# Fitting an antibody to a HicB family antitoxin

An arginine sits in a loop otherwise rich in acidic residues, so anything docking there meets both kinds of charge at once. It belongs to our target, a bacterial HicB family antitoxin from a type II toxin-antitoxin system. The binder is an antibody Fv with a heavy chain (HC) and a light chain (LC).

Target sequence: MDRRTYTVLLEPDPERGGFTATVPAIPEVVTEGDDETHALAMAREAIELYLRYADEKGLPLPVEPEPFRLAVVEVNVEALAAAE

Starting design: VH: QVQLQQSDAELVKPGASVKISCKASGYTFTNFYIHWAKQKPEQGLEWIGYIRPYNGDTKYNEKFKGKATLTADKSSSTAYMQLNSLTSEDSAVYFCKRQWREHWGQGTTLTVSS VL: DIQMTQSPASLSVSVGETVTITCRASENVGSFVAWYQQKQGKSPQLLVYAASKLADGVPSRFSGSGSGTQYSLKINSLQSEDFGSYYCQHDFMLPYTFGGGTRLEIK

A model of the two together, with the target as the first chain:
């Protein structure tokens, strides 16, 4: 069984409750969904379709050798203001 | 009530530049991509590119690289498209639109004439 | 770039008729097709996204269908407010492209 994984970035729409989905390894793909499950399904469809398209066109197949890591850091905004 | 209010029609001479504005209201400007499109009667609609107002990231249709420059000003909730080296082929109506569930600006007519 | 070929370019019909507009993609675009309505002098308005899903507030007489490379917008029982121009667009991958449009006129 040949499986590949791709990181999908979900940017929430706080006013409507849906998501915009982008794929770092495939910057040409931008999709949307009504909720997280739907956005991931649309992203999966777009990724699979893109890989087929790239193969048919002889383009390099995008690879993501290691999953992206998501991290959060706290910063001091007052120090940025003081630097003015 | 999301609204994208575009700047007024422009009449300009060939070789000039123009900057079209798209002021957003009724939502959080930085949360959504802003797309731009060109419409000529005989050629229909063409996608120009988008900008992510949050960080200024842009993507362009290759046809418009060098012609169009997209920017955004978070403090005024306004996206801009600058068009350079204008020719009669740039005469068109230009729209901004918000990504996701589509809100369009009213359009800005650009006329390039000598 | 993926091209969208839309037909017919124009259509003259009466209120109450059923209209079908077609769009052919030069590549498989899956479910990534939108349809827009544009009244003269106005901006486009979304009718259908994801090939077959109606946008909020769009009357049920509109429907979208298709997959792969063939797509259709159908308007059942045409109303007077439905006259105008219609465009398909793919949003599978950048750059997005539009069909050439269909002008729907009163017979």
């Amino acid at each position: 069984m040949d499986r590949r994984t791709y990181t999908v970035l979900l940017e929430p729409d706080p006013e409507r409750g849906g998501f915009t989905a982008t794929v770092p390894a495939i910057p040409e793909v931008v999709t949307e969904g009504d909720d997280e499950t739907h956005a991931l399904a649309m992203a999966r469809e777009a990724i699979e379709l893109y890989l087929r398209y790239a193969d048919e066109k002889g383009l390099p197949l995008p690879v993501e050798p290691e999953p992206f890591r998501l991290a959060v850091v706290e910063v001091n905004v007052e120090a940025l203001a003081a630097a003015e | 009530q999301v609204q994208l209010q575009q700047s007024d029609a422009e009449l300009v001479k060939p070789g000039a530049s123009v900057k079209i504005s798209c002021k957003a209201s009724g939502y959080t400007f930085t949360n959504f991509y802003i797309h731009w499109a060109k419409q000529k009667p005989e050629q229909g609609l063409e996608w120009i590119g988008y900008i992510r107002p949050y960080n200024g990231d842009t993507k362009y249709n290759e046809k418009f690289k060098g012609k169009a420059t997209l920017t955004a000003d978070k403090s005024s909730s306004t996206a801009y498209m600058q068009l350079n080296s204008l020719t009669s082929e740039d005469s068109a109506v230009y729209f901004c639109k918000r990504q996701w569930r589509e809100h369009w600006g009213q359009g800005t007519t650009l006329t390039v004439s000598s | 770039d993926i091209q969208m070929t839309q037909s017919p370019a124009s259509l003259s019909v009466s209120v109450g008729e059923t209209v079908t507009i077609t769009c052919r993609a030069s590549e498989n675009v899956g479910s990534f097709v939108a349809w827009y309505q544009q009244k003269q002098g106005k901006s486009p308005q979304l009718l259908v996204y994801a090939a077959s899903k109606l946008a909020d507030g769009v009357p049920s007489r509109f429907s979208g269908s298709g997959s792969g490379t063939q797509y259709s917008l159908k308007i059942n029982s045409l109303q007077s407010e439905d006259f105008g121009s219609y465009y398909c667009q793919h949003d599978f991958m950048l750059p997005y492209t539009f069909g050439g449009g269909t002008r729907l006129e009163i017979k």

Numbering runs sequentially along each chain and follows no antibody scheme. Binder residues are marked HC or LC, and unmarked residues belong to the target. Each round tests swaps against the baseline, the best design so far. The structures and binding effects, however plausible, are computed and not measured.

## The rim at P14 and Y53

Round 1 swaps N to Y at HC position 31, in CDR-H1, where the asparagine rests against the target's P14. Should the binder carry this swap, its predicted affinity holds about steady. The tyrosine also rests on P14 and finds no new partner, so the larger ring seems to add little. The baseline stays.

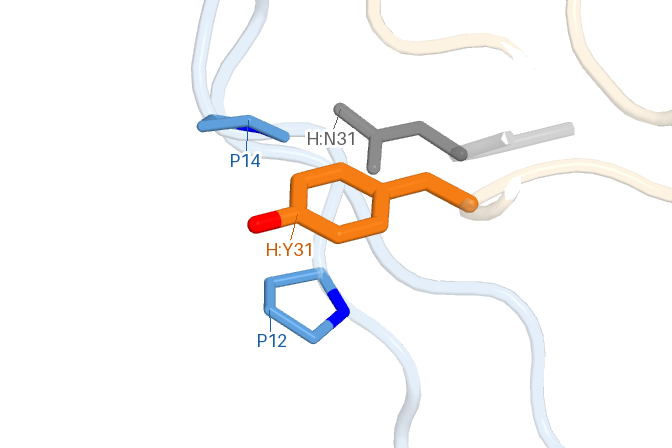
N to Y at HC position 31, with the old side chain in gray, the new one in orange and target P12 and P14 in blue. In every panel, a dashed line is a polar contact in that particular model; the discussion ignores those that don't recur across predictions.

Round 2 examines N to I at LC position 28 and M to Y at LC position 93. The asparagine lies against L49, and the methionine against E28, Y50 and Y53. Predicted binding is greatly diminished, and both swaps are dropped. The variant has no reliable docked arrangement from which to read contacts. A rigid ring may fit poorly where flexible methionine sat, but either swap could be responsible.

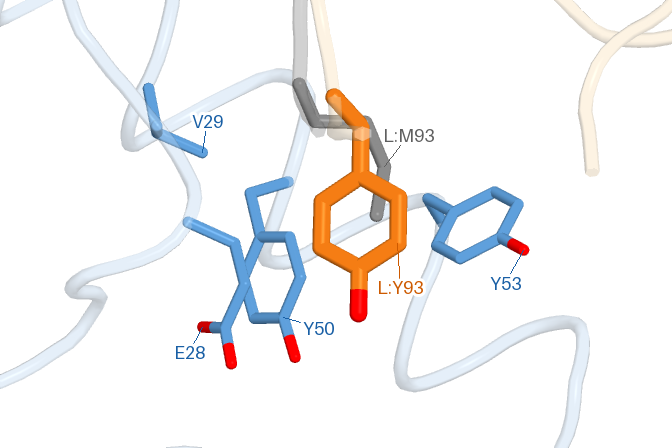
M to Y at LC position 93, with target E28, V29, Y50 and Y53.

## The charges at E11 and R16

Round 3 swaps R to F at HC position 52 and R to K at HC position 101. The first arginine forms a salt bridge with E11, while the second leans on R16 despite their like charges. With both swaps on the binder, computed binding is far down against the baseline, which stays. No dependable complex emerges. Losing the charged partner of E11 is a plausible cause, though this round alone cannot separate the swaps.

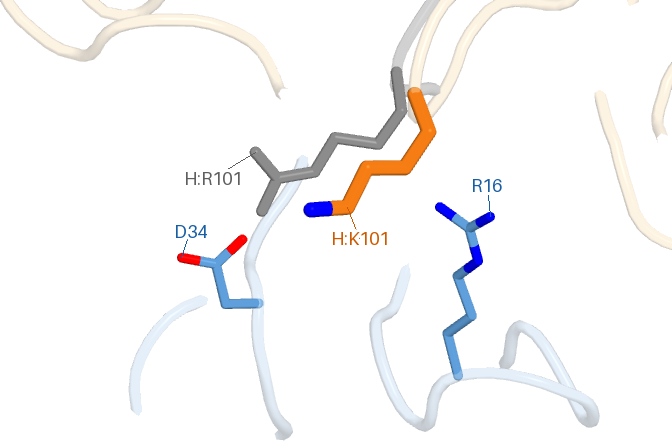
R to K at HC position 101, with target R16 and D34.

Round 4 combines R to V at HC position 52, Q to H at HC position 99 and L to K at LC position 94. The arginine pairs with E11, the glutamine touches and hydrogen-bonds to E32, and the leucine lies against E28, with a hydrogen bond between their backbones. Should the binder carry all three, its predicted affinity falls steeply, so none is kept. Its placement on the target becomes uncertain. The E11 salt bridge is again a suspect, but the other swaps also disturb established contacts.

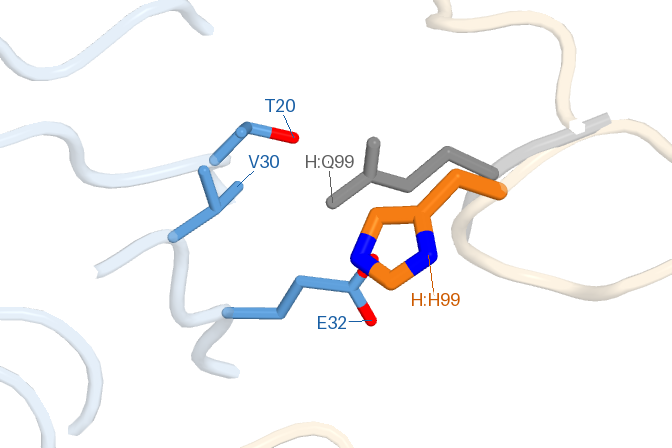
Q to H at HC position 99, with the variant laid onto the earlier pose beside target T20, V30 and E32.

Round 5 examines R to K at HC position 101 alone, replacing the arginine next to R16. Predicted binding is essentially unaffected, and the baseline stays. Lysine keeps both the contact with R16 and the like-charge pairing, and adds a salt bridge to D34 without evident benefit. Since this swap is tolerated, the loss in round 3 probably comes from replacing HC R52.

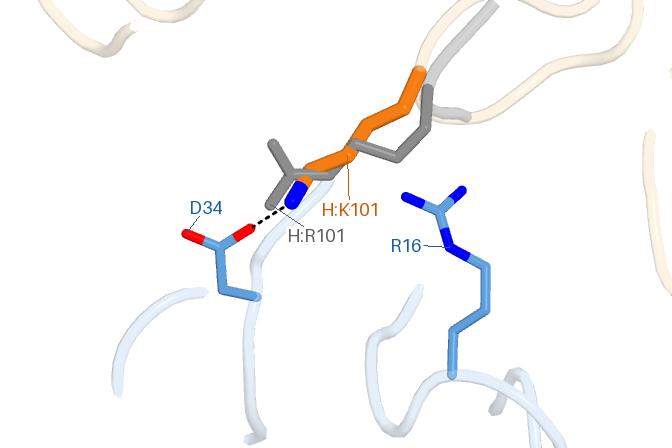
R to K at HC position 101, beside target R16 and D34.

## Hydrogen bonds to E15, E45 and V30

Round 6 swaps T to I at HC position 28 and S to K at LC position 31. The threonine hydrogen-bonds to E15 and the serine to E45, each through both backbone and side chain. With this pair on the binder, modelled binding is roughly flat against the baseline, and neither is kept. HC I28 retains only the backbone bond, LC K31 lies against E45 and forms a salt bridge with it, and HC H103 gains a hydrogen bond to R16. These gains may simply offset the lost hydrogen bonds.

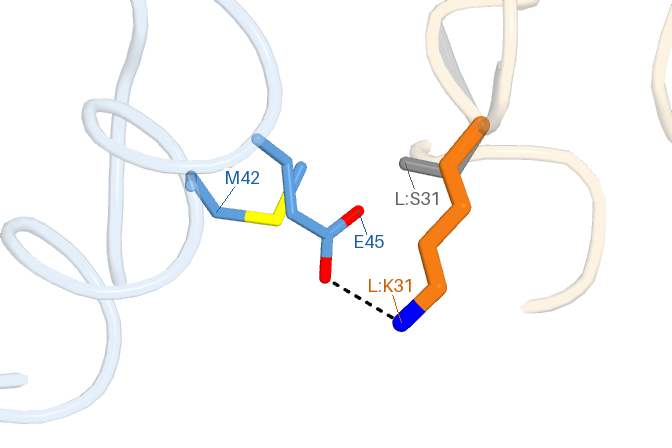
S to K at LC position 31, with target M42 and E45.

Round 7 swaps R to L at HC position 101 and Y to H at LC position 96. The arginine contacts R16, and the tyrosine hydrogen-bonds to the backbone of V30. Should the binder carry both, its expected affinity falls, so the baseline stands. The leucine only grazes R16 and E32, and the histidine makes no lasting contact. Both are shorter than the residues they replace and may fail to reach, though their shares of the loss are unknown.

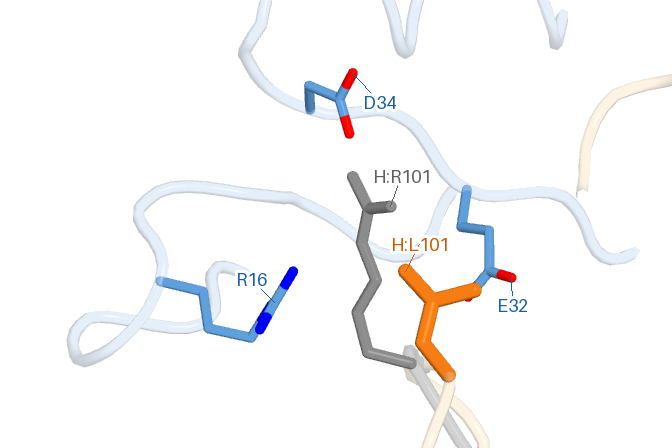
R to L at HC position 101, with target R16, E32 and D34.

## The HC loops around E32 and P14

Round 8 examines W to Y at HC position 100, in CDR-H3. The tryptophan lies against D13, R16 and E32, and its backbone hydrogen-bonds to E32. Computed binding is little affected, and the swap is not kept. Tyrosine preserves the backbone bond, touches G18 and E32, and hydrogen-bonds to D34. The two aromatic residues apparently offer different contacts of similar worth.

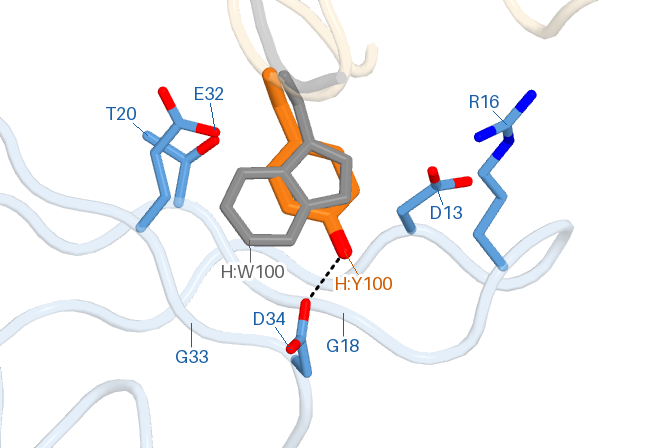
W to Y at HC position 100, with target D13, R16, G18, E32 and D34.

Round 9 replaces that same tryptophan beside D13, R16 and E32, swapping W to P at HC position 100. With proline on the binder, predicted binding is up, and this becomes the baseline. Proline touches only E32 and lacks the backbone bond, but neighbouring HC R101 gains a salt bridge to D13. Removing the bulky ring may open access to D13, and proline may also stiffen the loop in a useful shape. A swap can thus help even while the residue itself loses contacts.

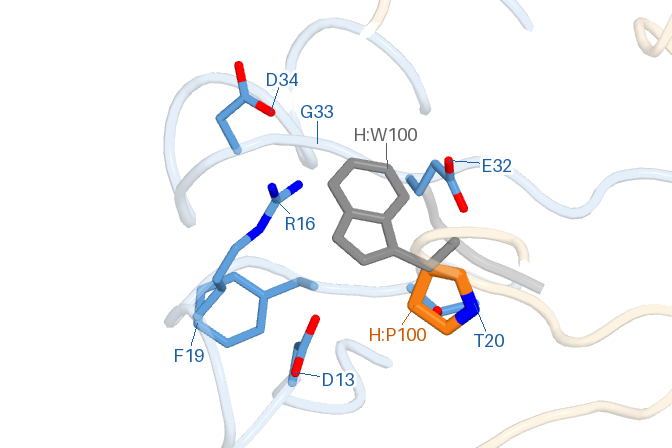
W to P at HC position 100, with target D13, R16, F19, T20 and E32.

Round 10 makes three HC swaps: Y to Q at position 27, P to V at position 100 and R to I at position 101. The tyrosine brushes E15, the proline sits on E32, and the arginine forms salt bridges with D13 and E15 while touching R16. Should the binder carry this set, its predicted affinity drops sharply, so the baseline stays. The complex is too uncertain to inspect. Removing a positive charge from between two acids is a plausible cause, but it is not tested alone.

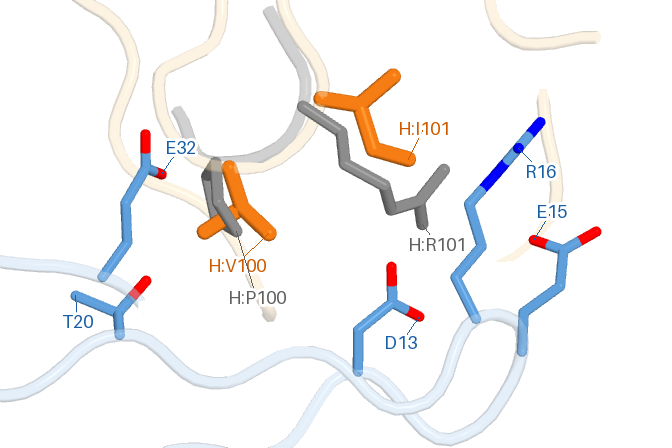
R to I at HC position 101 and P to V at HC position 100, with target D13, E15, R16, T20 and E32.

Round 11 examines N to Y at HC position 31 on the proline-bearing baseline, where the asparagine still touches P14. Predicted binding is again about unchanged, and asparagine stays. Tyrosine makes the same contact, which suggests that the altered CDR-H3 creates no new use for a ring here.

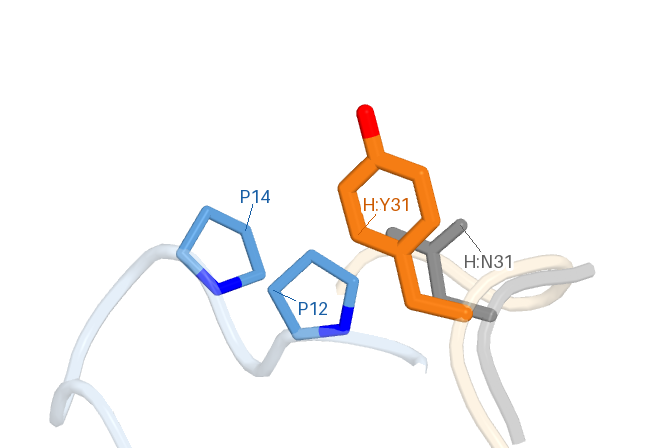
N to Y at HC position 31, beside target P12 and P14.

Round 12 swaps Y to Q at position 27, Y to F at position 50 and P to I at position 100, all on the HC. The old residues respectively skim E15, rest on V30 and sit against E32. With these on the binder, modelled binding is up against the baseline, and all three are carried forward.

The backbone of HC Q27 hydrogen-bonds to E15, and HC F50 keeps the nonpolar contact with V30. HC I100 touches E32 and restores the backbone bond, consistent with its having the amide hydrogen that proline lacks. Nearby, HC R98 gains a salt bridge to D13, HC Q99 settles against E32, and HC R101 leaves D13 and R16 to pair with D34. No single swap can take the credit. Still, HC Q27 is acceptable here, which shifts suspicion in round 10 toward the two CDR-H3 swaps.

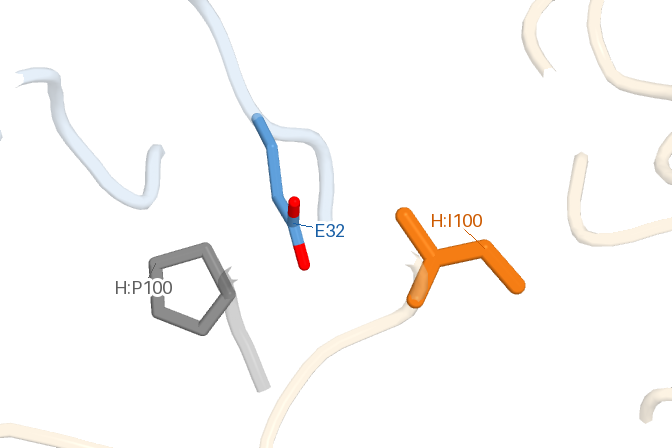
P to I at HC position 100, with the old binder laid onto the new pose beside target E32.

## From CDR-H3 to the helical face

Round 13 swaps I to P at HC position 100 and E to I at LC position 27. The isoleucine holds E32 through packing and a backbone bond. The glutamate lies on Y53 and pairs with K57, but sits near the like-charged E56. Should the binder carry both swaps, its predicted affinity rises, and this becomes the baseline.

HC P100 now nestles against G18, F19 and E32, while LC I27 keeps the Y53 contact. HC V2 reaches R16, and HC R101 trades its D34 salt bridge for a hydrogen bond to the R16 backbone. On the other side of the ledger, HC R98 nears the positive R16, HC F32 leaves D13, and HC Q99 stops packing against E32. A nonpolar neighbour may suit Y53 and relieve repulsion from E56, but that cannot be separated from the changes around CDR-H3.

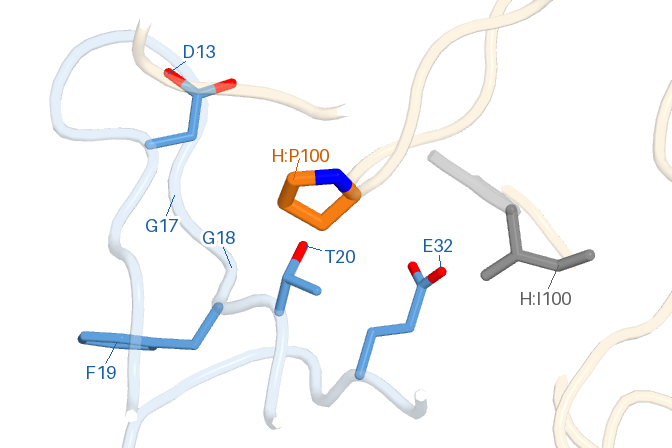
I to P at HC position 100, with the old binder laid onto the new pose among target D13, G17, G18, F19, T20 and E32.

Round 14 examines three LC swaps: G to E at position 30, F to Y at position 32 and L to Y at position 94. The glycine lightly touches E45 and L49, the phenylalanine sits among T31, M42, E45, A46 and L49, and the leucine packs and backbone-bonds with E28. Expected binding is severely diminished, and the baseline stays. With no trustworthy complex, the reasons are conjecture: the new glutamate may repel E45, or the hydroxyl of LC Y32 may be unwelcome in a largely nonpolar patch. LC Y94 could also contribute.

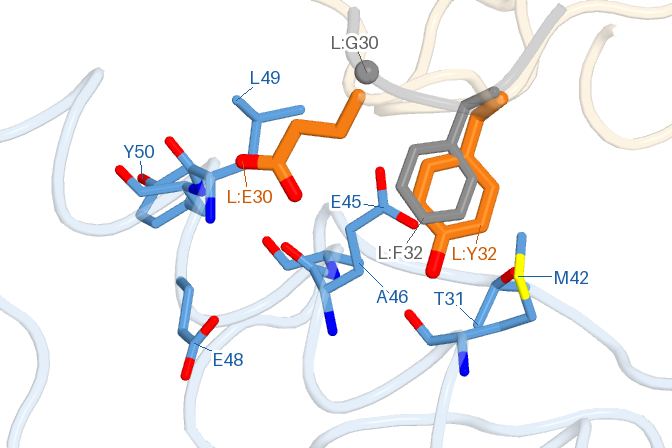
F to Y at LC position 32 and G to E at LC position 30, with the variant laid onto the earlier pose near target T31, M42, E45, A46 and L49.

Round 15 swaps Q to Y at HC position 27, I to E at LC position 27 and F to L at LC position 32. The glutamine now only grazes E15, the isoleucine touches Y53, and the phenylalanine covers the patch around M42 and L49. With these on the binder, predicted binding is far down against the baseline, and none is kept. The docking is again unresolved. The first two swaps restore residues found in earlier designs that do dock, so the likeliest cause is that leucine cannot fill the space of the ring.

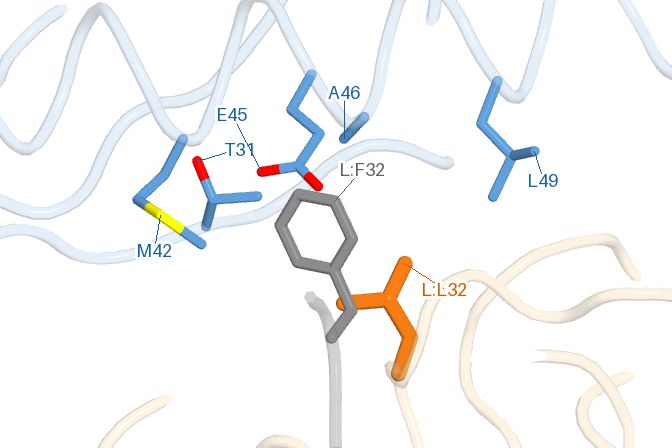
F to L at LC position 32, with target T31, M42, E45, A46 and L49.

## The whole interface

The best design comes from round 13 and is predicted to bind far better than the start, with a confidently modelled interface. It carries Y to Q at HC position 27, Y to F at HC position 50, W to P at HC position 100 and E to I at LC position 27.

Final design: VH: QVQLQQSDAELVKPGASVKISCKASGQTFTNFYIHWAKQKPEQGLEWIGFIRPYNGDTKYNEKFKGKATLTADKSSSTAYMQLNSLTSEDSAVYFCKRQPREHWGQGTTLTVSS VL: DIQMTQSPASLSVSVGETVTITCRASINVGSFVAWYQQKQGKSPQLLVYAASKLADGVPSRFSGSGSGTQYSLKINSLQSEDFGSYYCQHDFMLPYTFGGGTRLEIK

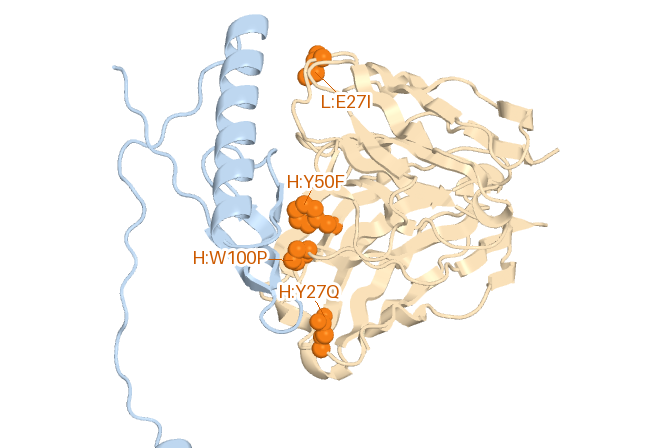
The final complex, with the target in pale blue, the binder in pale orange and side chains that differ from the start as orange spheres.

On the target's acidic strands and loops, the predictions favor positive and hydrogen-bonding partners: HC R52 and HC Y33 for E11, HC R98 for D13, and HC Q99 for E32. They favor a long, basic side chain at HC position 101, even beside R16. At HC position 100, proline improves on tryptophan, and isoleucine also appears in an improved combination. Extra bulk at HC position 31 brings no predicted gain.

Toward the helical face, the predictions favor nonpolar packing, with LC F32 against M42, A46 and L49, LC F92 and LC M93 against Y50, and LC I27 on Y53. Between the two regions, they favor keeping LC L94 and LC Y96 bonded to the target's backbone, with an aromatic ring at HC position 50 over V30. The swaps to avoid appear to be nonpolar replacements for HC R52 or HC R101 and even conservative changes to LC F32, although each of those warnings rests on rounds that combine several swaps.